An arginine stands on a helix of our target, a long, positively charged side chain with two phenylalanines for neighbours. Together with nearby loops, they form the site we are looking at on an amino group acetyl transferase from Chlamydiia.

Here is the target: MTTMRDPLLEIRYTVPEDAHYMRLWLNDPKILRGFPLKTEAEIRDSVNFWVSFYRCRSSLTAVYNGEVAGVATLILNPYVKVAHHSLLSIIVGEKFRNKGVGTALLNNLLHLGKTQLKLELVYLEVYEGNPAIHLYERFGFVEVGRQKTFYKDELGYLAKITMERVL

And here is our starting design, a minibinder of 81 residues: GPPPTVIQVRDKQGRRAVFVRYQQPSTGESKEALFLLELLQDLNLEDLQRRIETRLIFQGFDDEIVDQVMEIVETREFLNQ

Co-folded model of the target and the binder:
């Protein structure tokens, strides 16, 4: 038994229209606190940048029971010396948490990165205390760096944790 | 809006390059990218598209401008000149 898929859960390539759902999710405070974004303009610009990787076929979208549920993107590097690795970004809609969406996105995205994009390394950045760290650890990501006062908000400072996985 | 400039040029060392320039009409902001032709000429279409589009995405080119750049760059005549 290698992988058991929920029959309601489909993974497909991201399309530009998926940006609509990403903006809706980032307007939820429970989701937004995991990202360094604050203003509507920052959210819009970040989503537009993120979704643009549909052009590179390096972004996947999860559909759960017919609804767009999450997006995970390998943000490719434009420079030859660093083109062998990629930043991973992932977002799952709040109502789709704990339904295997993040697991399915990560599993498929890492496979895509290795087999189609020929990447050798994937890394990500996450706030200290974010429970998603446990998911990343289960996928073999390991912490390689930490910047203690990287994020600043009204409540103080949070560290940025950089994690990576060899493909 | 106005089309982007997409032309072959030579750098100071005489190397051939693809130069891309676009001036955003609403802000007047100009965006530019330069790609050494030697790094592009042996790529298949998919890899060529990925290489150029990734750079243009990072430099903030709009989708329709990226489309216009790729239409020009993907012609056999342009790259084989």
């Amino acid at each position: 038994m290698t992988t058991m898929r929920d029959p309601l859960l489909e993974i497909r390539y991201t399309v530009p229209e998926d940006a609509h759902y990403m903006r809706l999710w980032l307007n939820d405070p429970k989701i937004l606190r995991g990202f360094p974004l604050k203003t509507e303009a920052e959210i819009r610009d970040s989503v537009n940048f993120w979704v643009s990787f549909y052009r590179c076929r390096s972004s996947l979208t999860a559909v759960y029971n017919g609804e767009v549920a999450g997006v995970a993107t390998l943000i490719l590097n434009p420079y030859v010396k660093v083109a062998h690795h990629s930043l991973l970004s992932i977002i799952v809609g709040e109502k789709f948490r704990n339904k295997g969406v993040g697991t399915a996105l990560l599993n498929n995205l890492l496979h895509l990165g290795k087999t189609q994009l020929k990447l050798e390394l994937v890394y990500l950045e996450v706030y200290e205390g974010n429970p998603a760290i446990h998911l990343y650890e289960r996928f073999g990501f390991v912490e390689v760096g930490r910047q203690k006062t990287f994020y600043k908000d009204e409540l103080g400072y949070l560290a940025k944790i950089t994690m990576e996985r060899v493909l | 809006g106005p089309p982007p400039t997409v032309i072959q040029v030579r750098d100071k060392q005489g190397r051939r390059a693809v130069f891309v320039r676009y001036q955003q009409p609403s802000t007047g902001e100009s965006k530019e990218a330069l790609f050494l032709l030697e790094l592009l000429q042996d790529l298949n279409l998919e890899d060529l598209q990925r290489r150029i589009e990734t750079r243009l995405i990072f430099q903030g080119f709009d989708d329709e401008i990226v489309d216009q750049v790729m239409e020009i760059v993907e012609t056999r005549e342009f790259l084989n000149q």

Every structure and every verdict here comes from computation, and no affinity has been measured. Each trial alters the best design so far, which we call the template, and is judged against it.

We begin with Q23R, on the binder's second strand, and it is predicted to be tolerated, with no real gain or loss. The starting design cannot be placed on the target with confidence, and the new arginine finds no lasting partner there. We keep the starting design as the template.

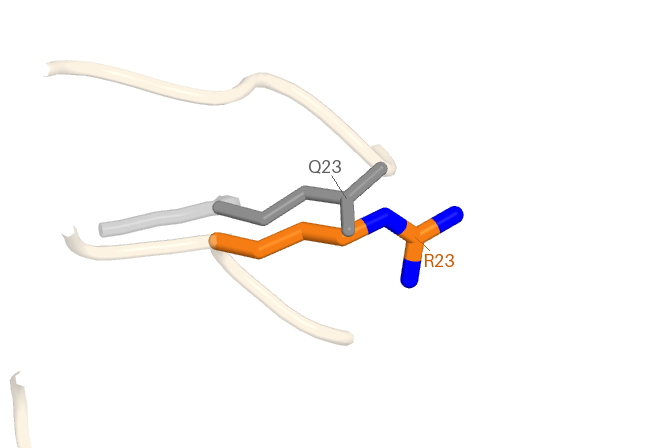
Q23R, with the old side chain in gray and the new in orange; target residues, blue in these close-ups, are too distant to appear here. Only one of the repeated predictions is pictured each time, with dashes for its possible hydrogen bonds; the discussion ignores those that don't recur across predictions.

Next comes R50K, in the binder's first helix, a change predicted to be damaging. Lysine keeps the positive charge but lacks arginine's broad, hydrogen-bonding tip. Neither version settles into a reliable position on the target, so contacts cannot tell us why it fares worse. The binder keeps R50.

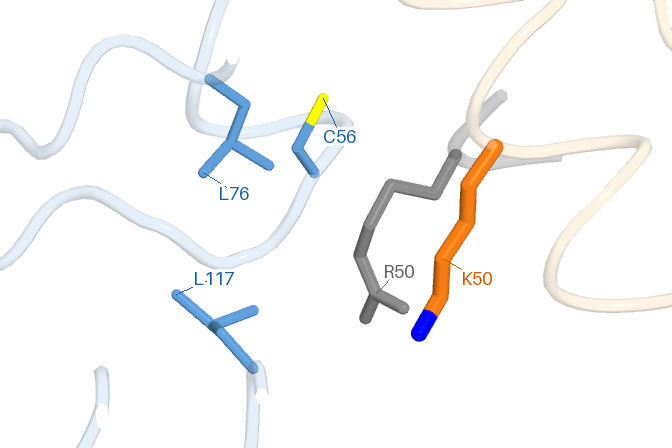
R50K beside target residues C56, L76 and L117.

Further along that helix, F58Y is predicted to be advantageous. With phenylalanine, the binder's placement is uncertain. With tyrosine, the ring lies against the target's F49, F53 and P78, and the residue hydrogen-bonds to the backbone of target L76. The only chemical difference is a hydroxyl, which suggests that a polar anchor helps fix the ring in this largely nonpolar patch. Y58 enters the template.

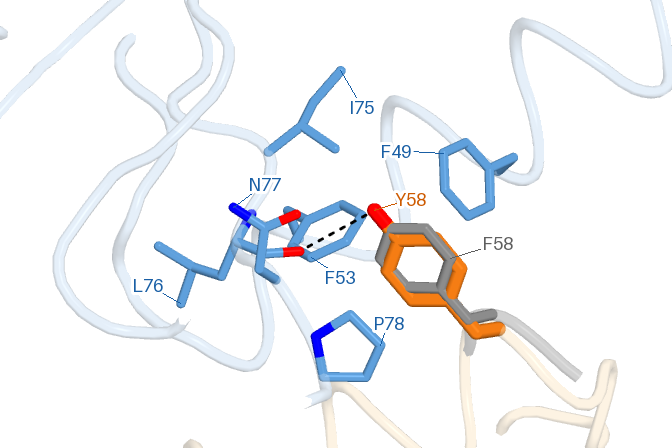
F58Y among target residues F49, F53, L76 and P78.

On the binder's second helix, V66M is predicted to be strongly advantageous. Both valine and methionine rest against the target's R55, the arginine we met at the outset. The longer, more flexible methionine may fit better along its hydrocarbon stem. The binder happens to have an R55 of its own, and this now hydrogen-bonds to the backbone of target P78, so the benefit may extend across the interface. We carry M66 forward.

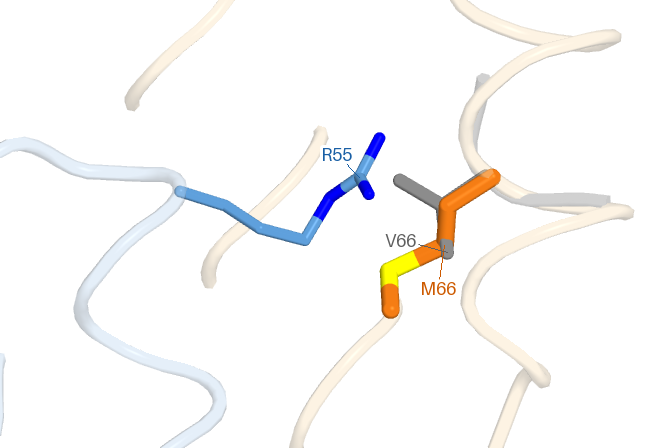
V66M next to the target's R55.

At the same position, the prediction for M66Q is that it is damaging. Glutamine still leans on target R55, and binder D47 gains a salt bridge to target K118, but the bond from binder R55 to target P78 disappears. Since glutamine is about as long as methionine, nonpolar character seems to matter as well as reach. M66 stays.

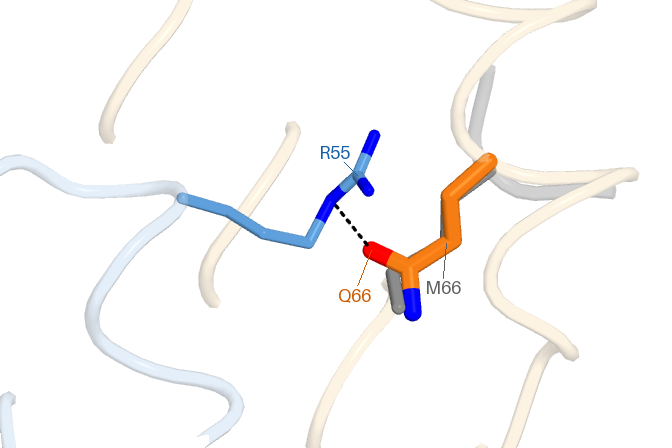
M66Q next to the target's R55.

Back in the first helix, Y58H is predicted to be tolerated, ranking about level with the template. Histidine gives up tyrosine's contact with target F53 but still meets F49 and P78, and it keeps the hydrogen bond to the L76 backbone. Binder R55 also comes to rest on target P78. A smaller polar ring can apparently do much the same job, though the template retains tyrosine.

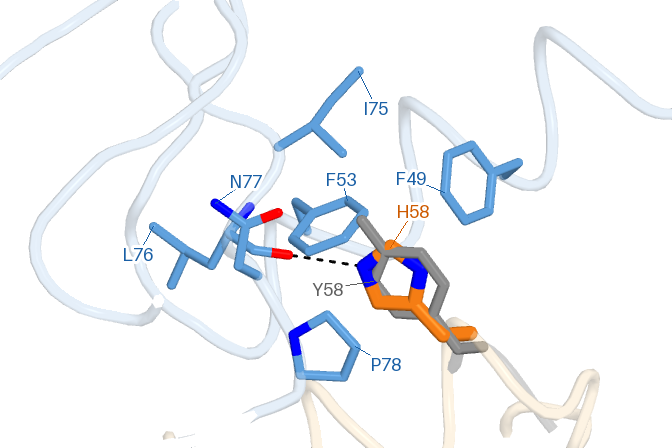
Y58H among target residues F49, F53, L76 and P78.

R50P, in the same helix, is predicted to be severely damaging. In the template, binder R50 hydrogen-bonds to the backbone of target C56 and lies against C56, L76 and L117. Proline holds none of these contacts and, lacking a backbone NH, may also distort the helix. New contacts from binder T54 and D63 do not make up the difference, and we keep the arginine.

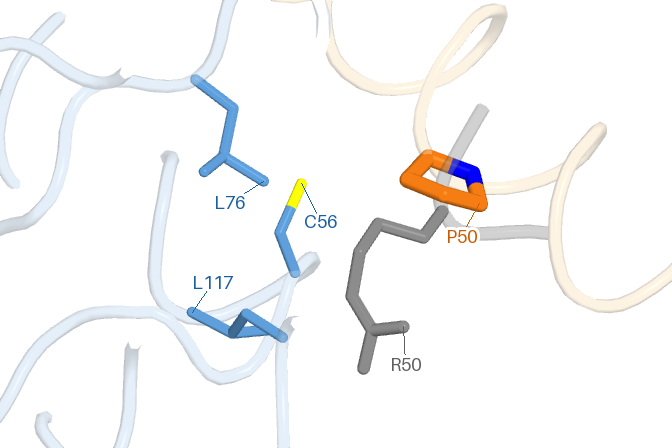
R50P beside target residues C56, L76 and L117.

One turn along, we have E53L, which is predicted to be tolerated. The glutamate both touches target R55 and forms a salt bridge with it, while leucine keeps only the packing. Meanwhile, binder T54 reaches target N77, and binder D63 adds packing and a backbone hydrogen bond with target R55. These gains may offset the lost charge pair. The template is unchanged.

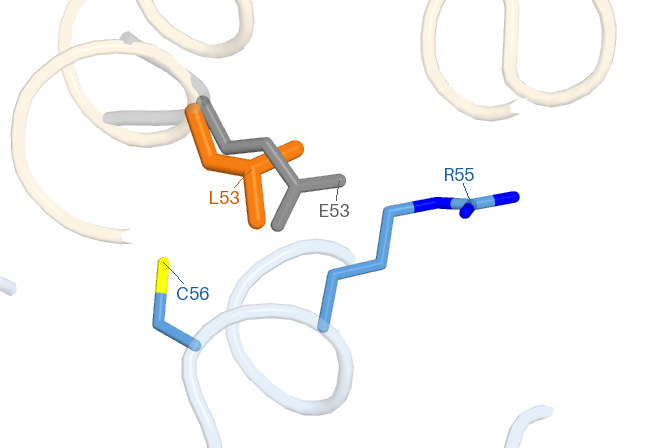
E53L with target residues R55 and C56.

In the second helix, D67W is predicted to be a damaging change. The aspartate's salt bridge to target R55 gives way to a tryptophan lying against that arginine. Binder Q49 picks up a hydrogen bond to the target R55 backbone, and binder D63 engages target Y54, yet the charge pair appears to be worth more. D67 remains.

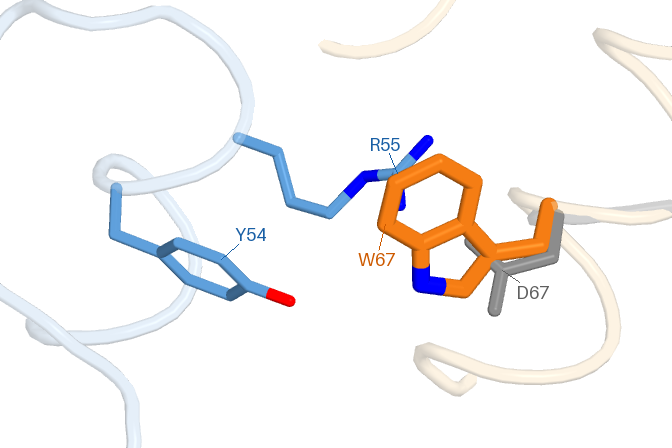
D67W with target residues Y54 and R55.

Now take Y58V, in the first helix: it is predicted to be damaging. Valine touches target P78 but loses F49, F53 and the hydrogen bond to L76. Binder R55 also trades its hydrogen bond to target P78 for simple packing. Taken with phenylalanine and histidine, this suggests that the position needs both a ring and a hydrogen-bonding group. The template keeps Y58.

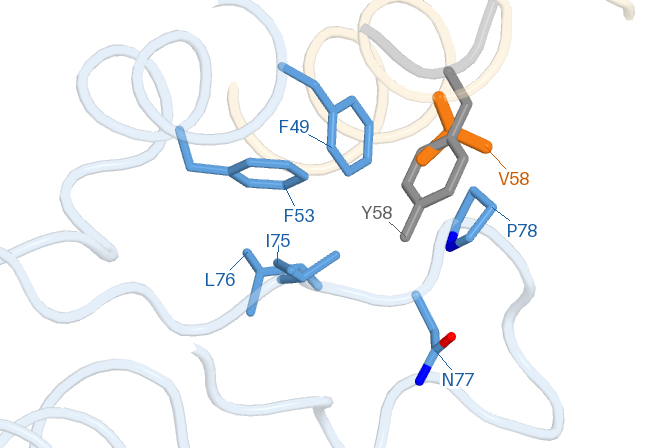
Y58V among target residues F49, F53, L76 and P78.

With D67L, in the second helix, the predicted effect is damaging. The salt bridge to target R55 goes, and leucine makes no persistent contact in its place, although binder D63 again engages target Y54. Both an aromatic and an aliphatic replacement fall short, pointing to negative charge as the useful feature. We stay with aspartate.

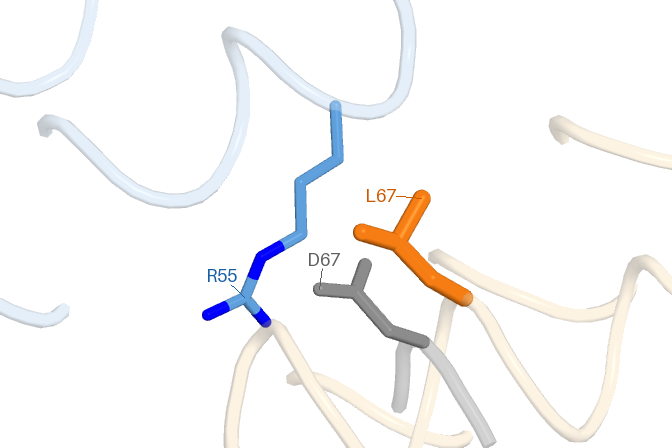
D67L next to the target's R55.

Out in a binder loop, L39D is predicted to be advantageous. Leucine only grazes target V80, whereas aspartate settles against it, and binder R51 joins in. A charged residue is an unexpected partner for valine, so the contacts explain this only partly. Perhaps aspartate repositions the loop or helps orient R51. D39 joins the template.

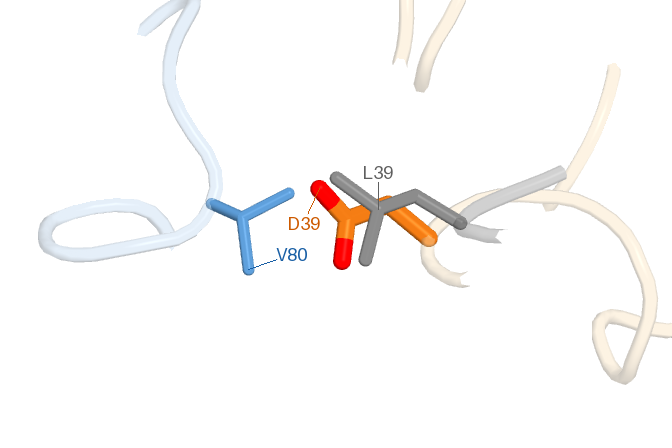
L39D beside the target's V80.

The combination E53L+Y58H+F61A, spanning the first helix and the loop after it, is predicted to be advantageous. Binder L53 again gives up a salt bridge while staying against target R55. Binder H58 loses target F53 but holds F49, P78 and the bond to L76. Binder position 61 has no stable contact with the target before or after. Elsewhere, binder T54 meets target N77, and binder D63 gains a backbone hydrogen bond with target R55.

E53L and Y58H are each neutral on an earlier template, and F61A is not tested alone, so we cannot credit any single change. All three pass into the template.

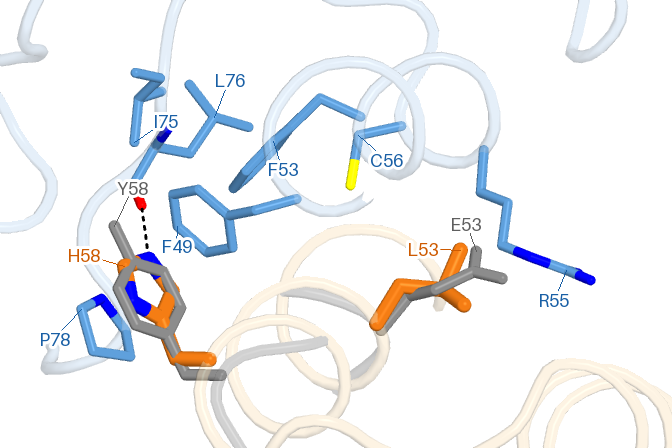
Y58H and E53L with target residues including F49, F53, R55, L76 and P78.

Returning to the second helix, we find M66D predicted to be damaging. Aspartate replaces methionine's packing on target R55 with a salt bridge. But binder D63 loses its own salt bridge and backbone hydrogen bond to that arginine, and binder L53 loses touch with it too. Added contacts from binder D47, I57 and H58 do not compensate. The extra acid plausibly competes for an arginine that is already well supplied, so we keep methionine.

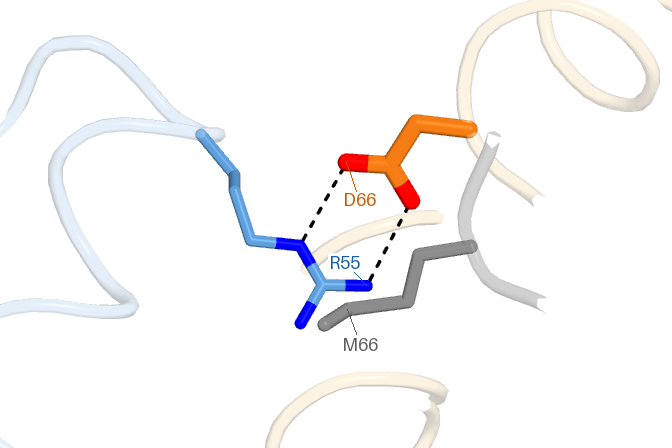
M66D next to the target's R55.

R55H, in the binder's first helix, is predicted to be damaging. The binder's arginine hydrogen-bonds to the backbone of target P78 and lies against Y79, while histidine merely rests on P78. It is probably too short to do both of the arginine's jobs, and the template stands.

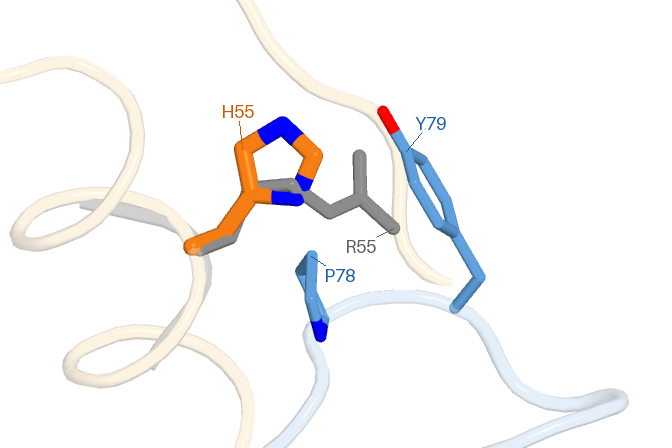
The binder's R55H with target residues P78 and Y79.

The best design in the series therefore carries L39D+E53L+F58H+F61A+V66M relative to the start. It ranks far above the starting design, and its interface is predicted with confidence.

Here is its sequence: GPPPTVIQVRDKQGRRAVFVRYQQPSTGESKEALFLLEDLQDLNLEDLQRRILTRLIHQGADDEIMDQVMEIVETREFLNQ

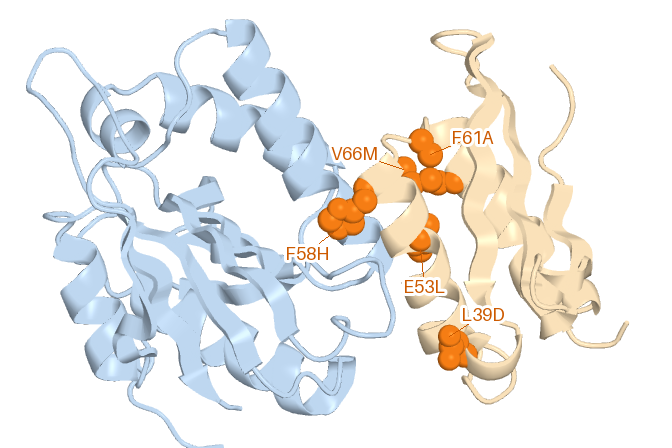
The whole final complex, with the target in pale blue, the binder in pale orange and the side chains that differ from the start as orange spheres.

So what does this target want from a binder? Around the target's R55, the predictions favor a mix of charge and nonpolar packing: acids at binder positions 63 and 67, and methionine at 66. Position 53 accepts either glutamate or leucine. At the patch formed by target F49, F53 and P78, they favor a hydrogen-bonding ring at binder position 58, tyrosine or histidine, with binder T54 and I57 packed alongside.

They also favor arginines at binder positions 50 and 55, long enough to reach the target backbone at C56 and P78, and aspartate over leucine at binder position 39, beside target V80. What they steer us away from in the binder is lysine or proline at 50, histidine at 55, a purely nonpolar residue at 58, a short or polar one at 66, and a hydrophobic replacement for the acid at 67.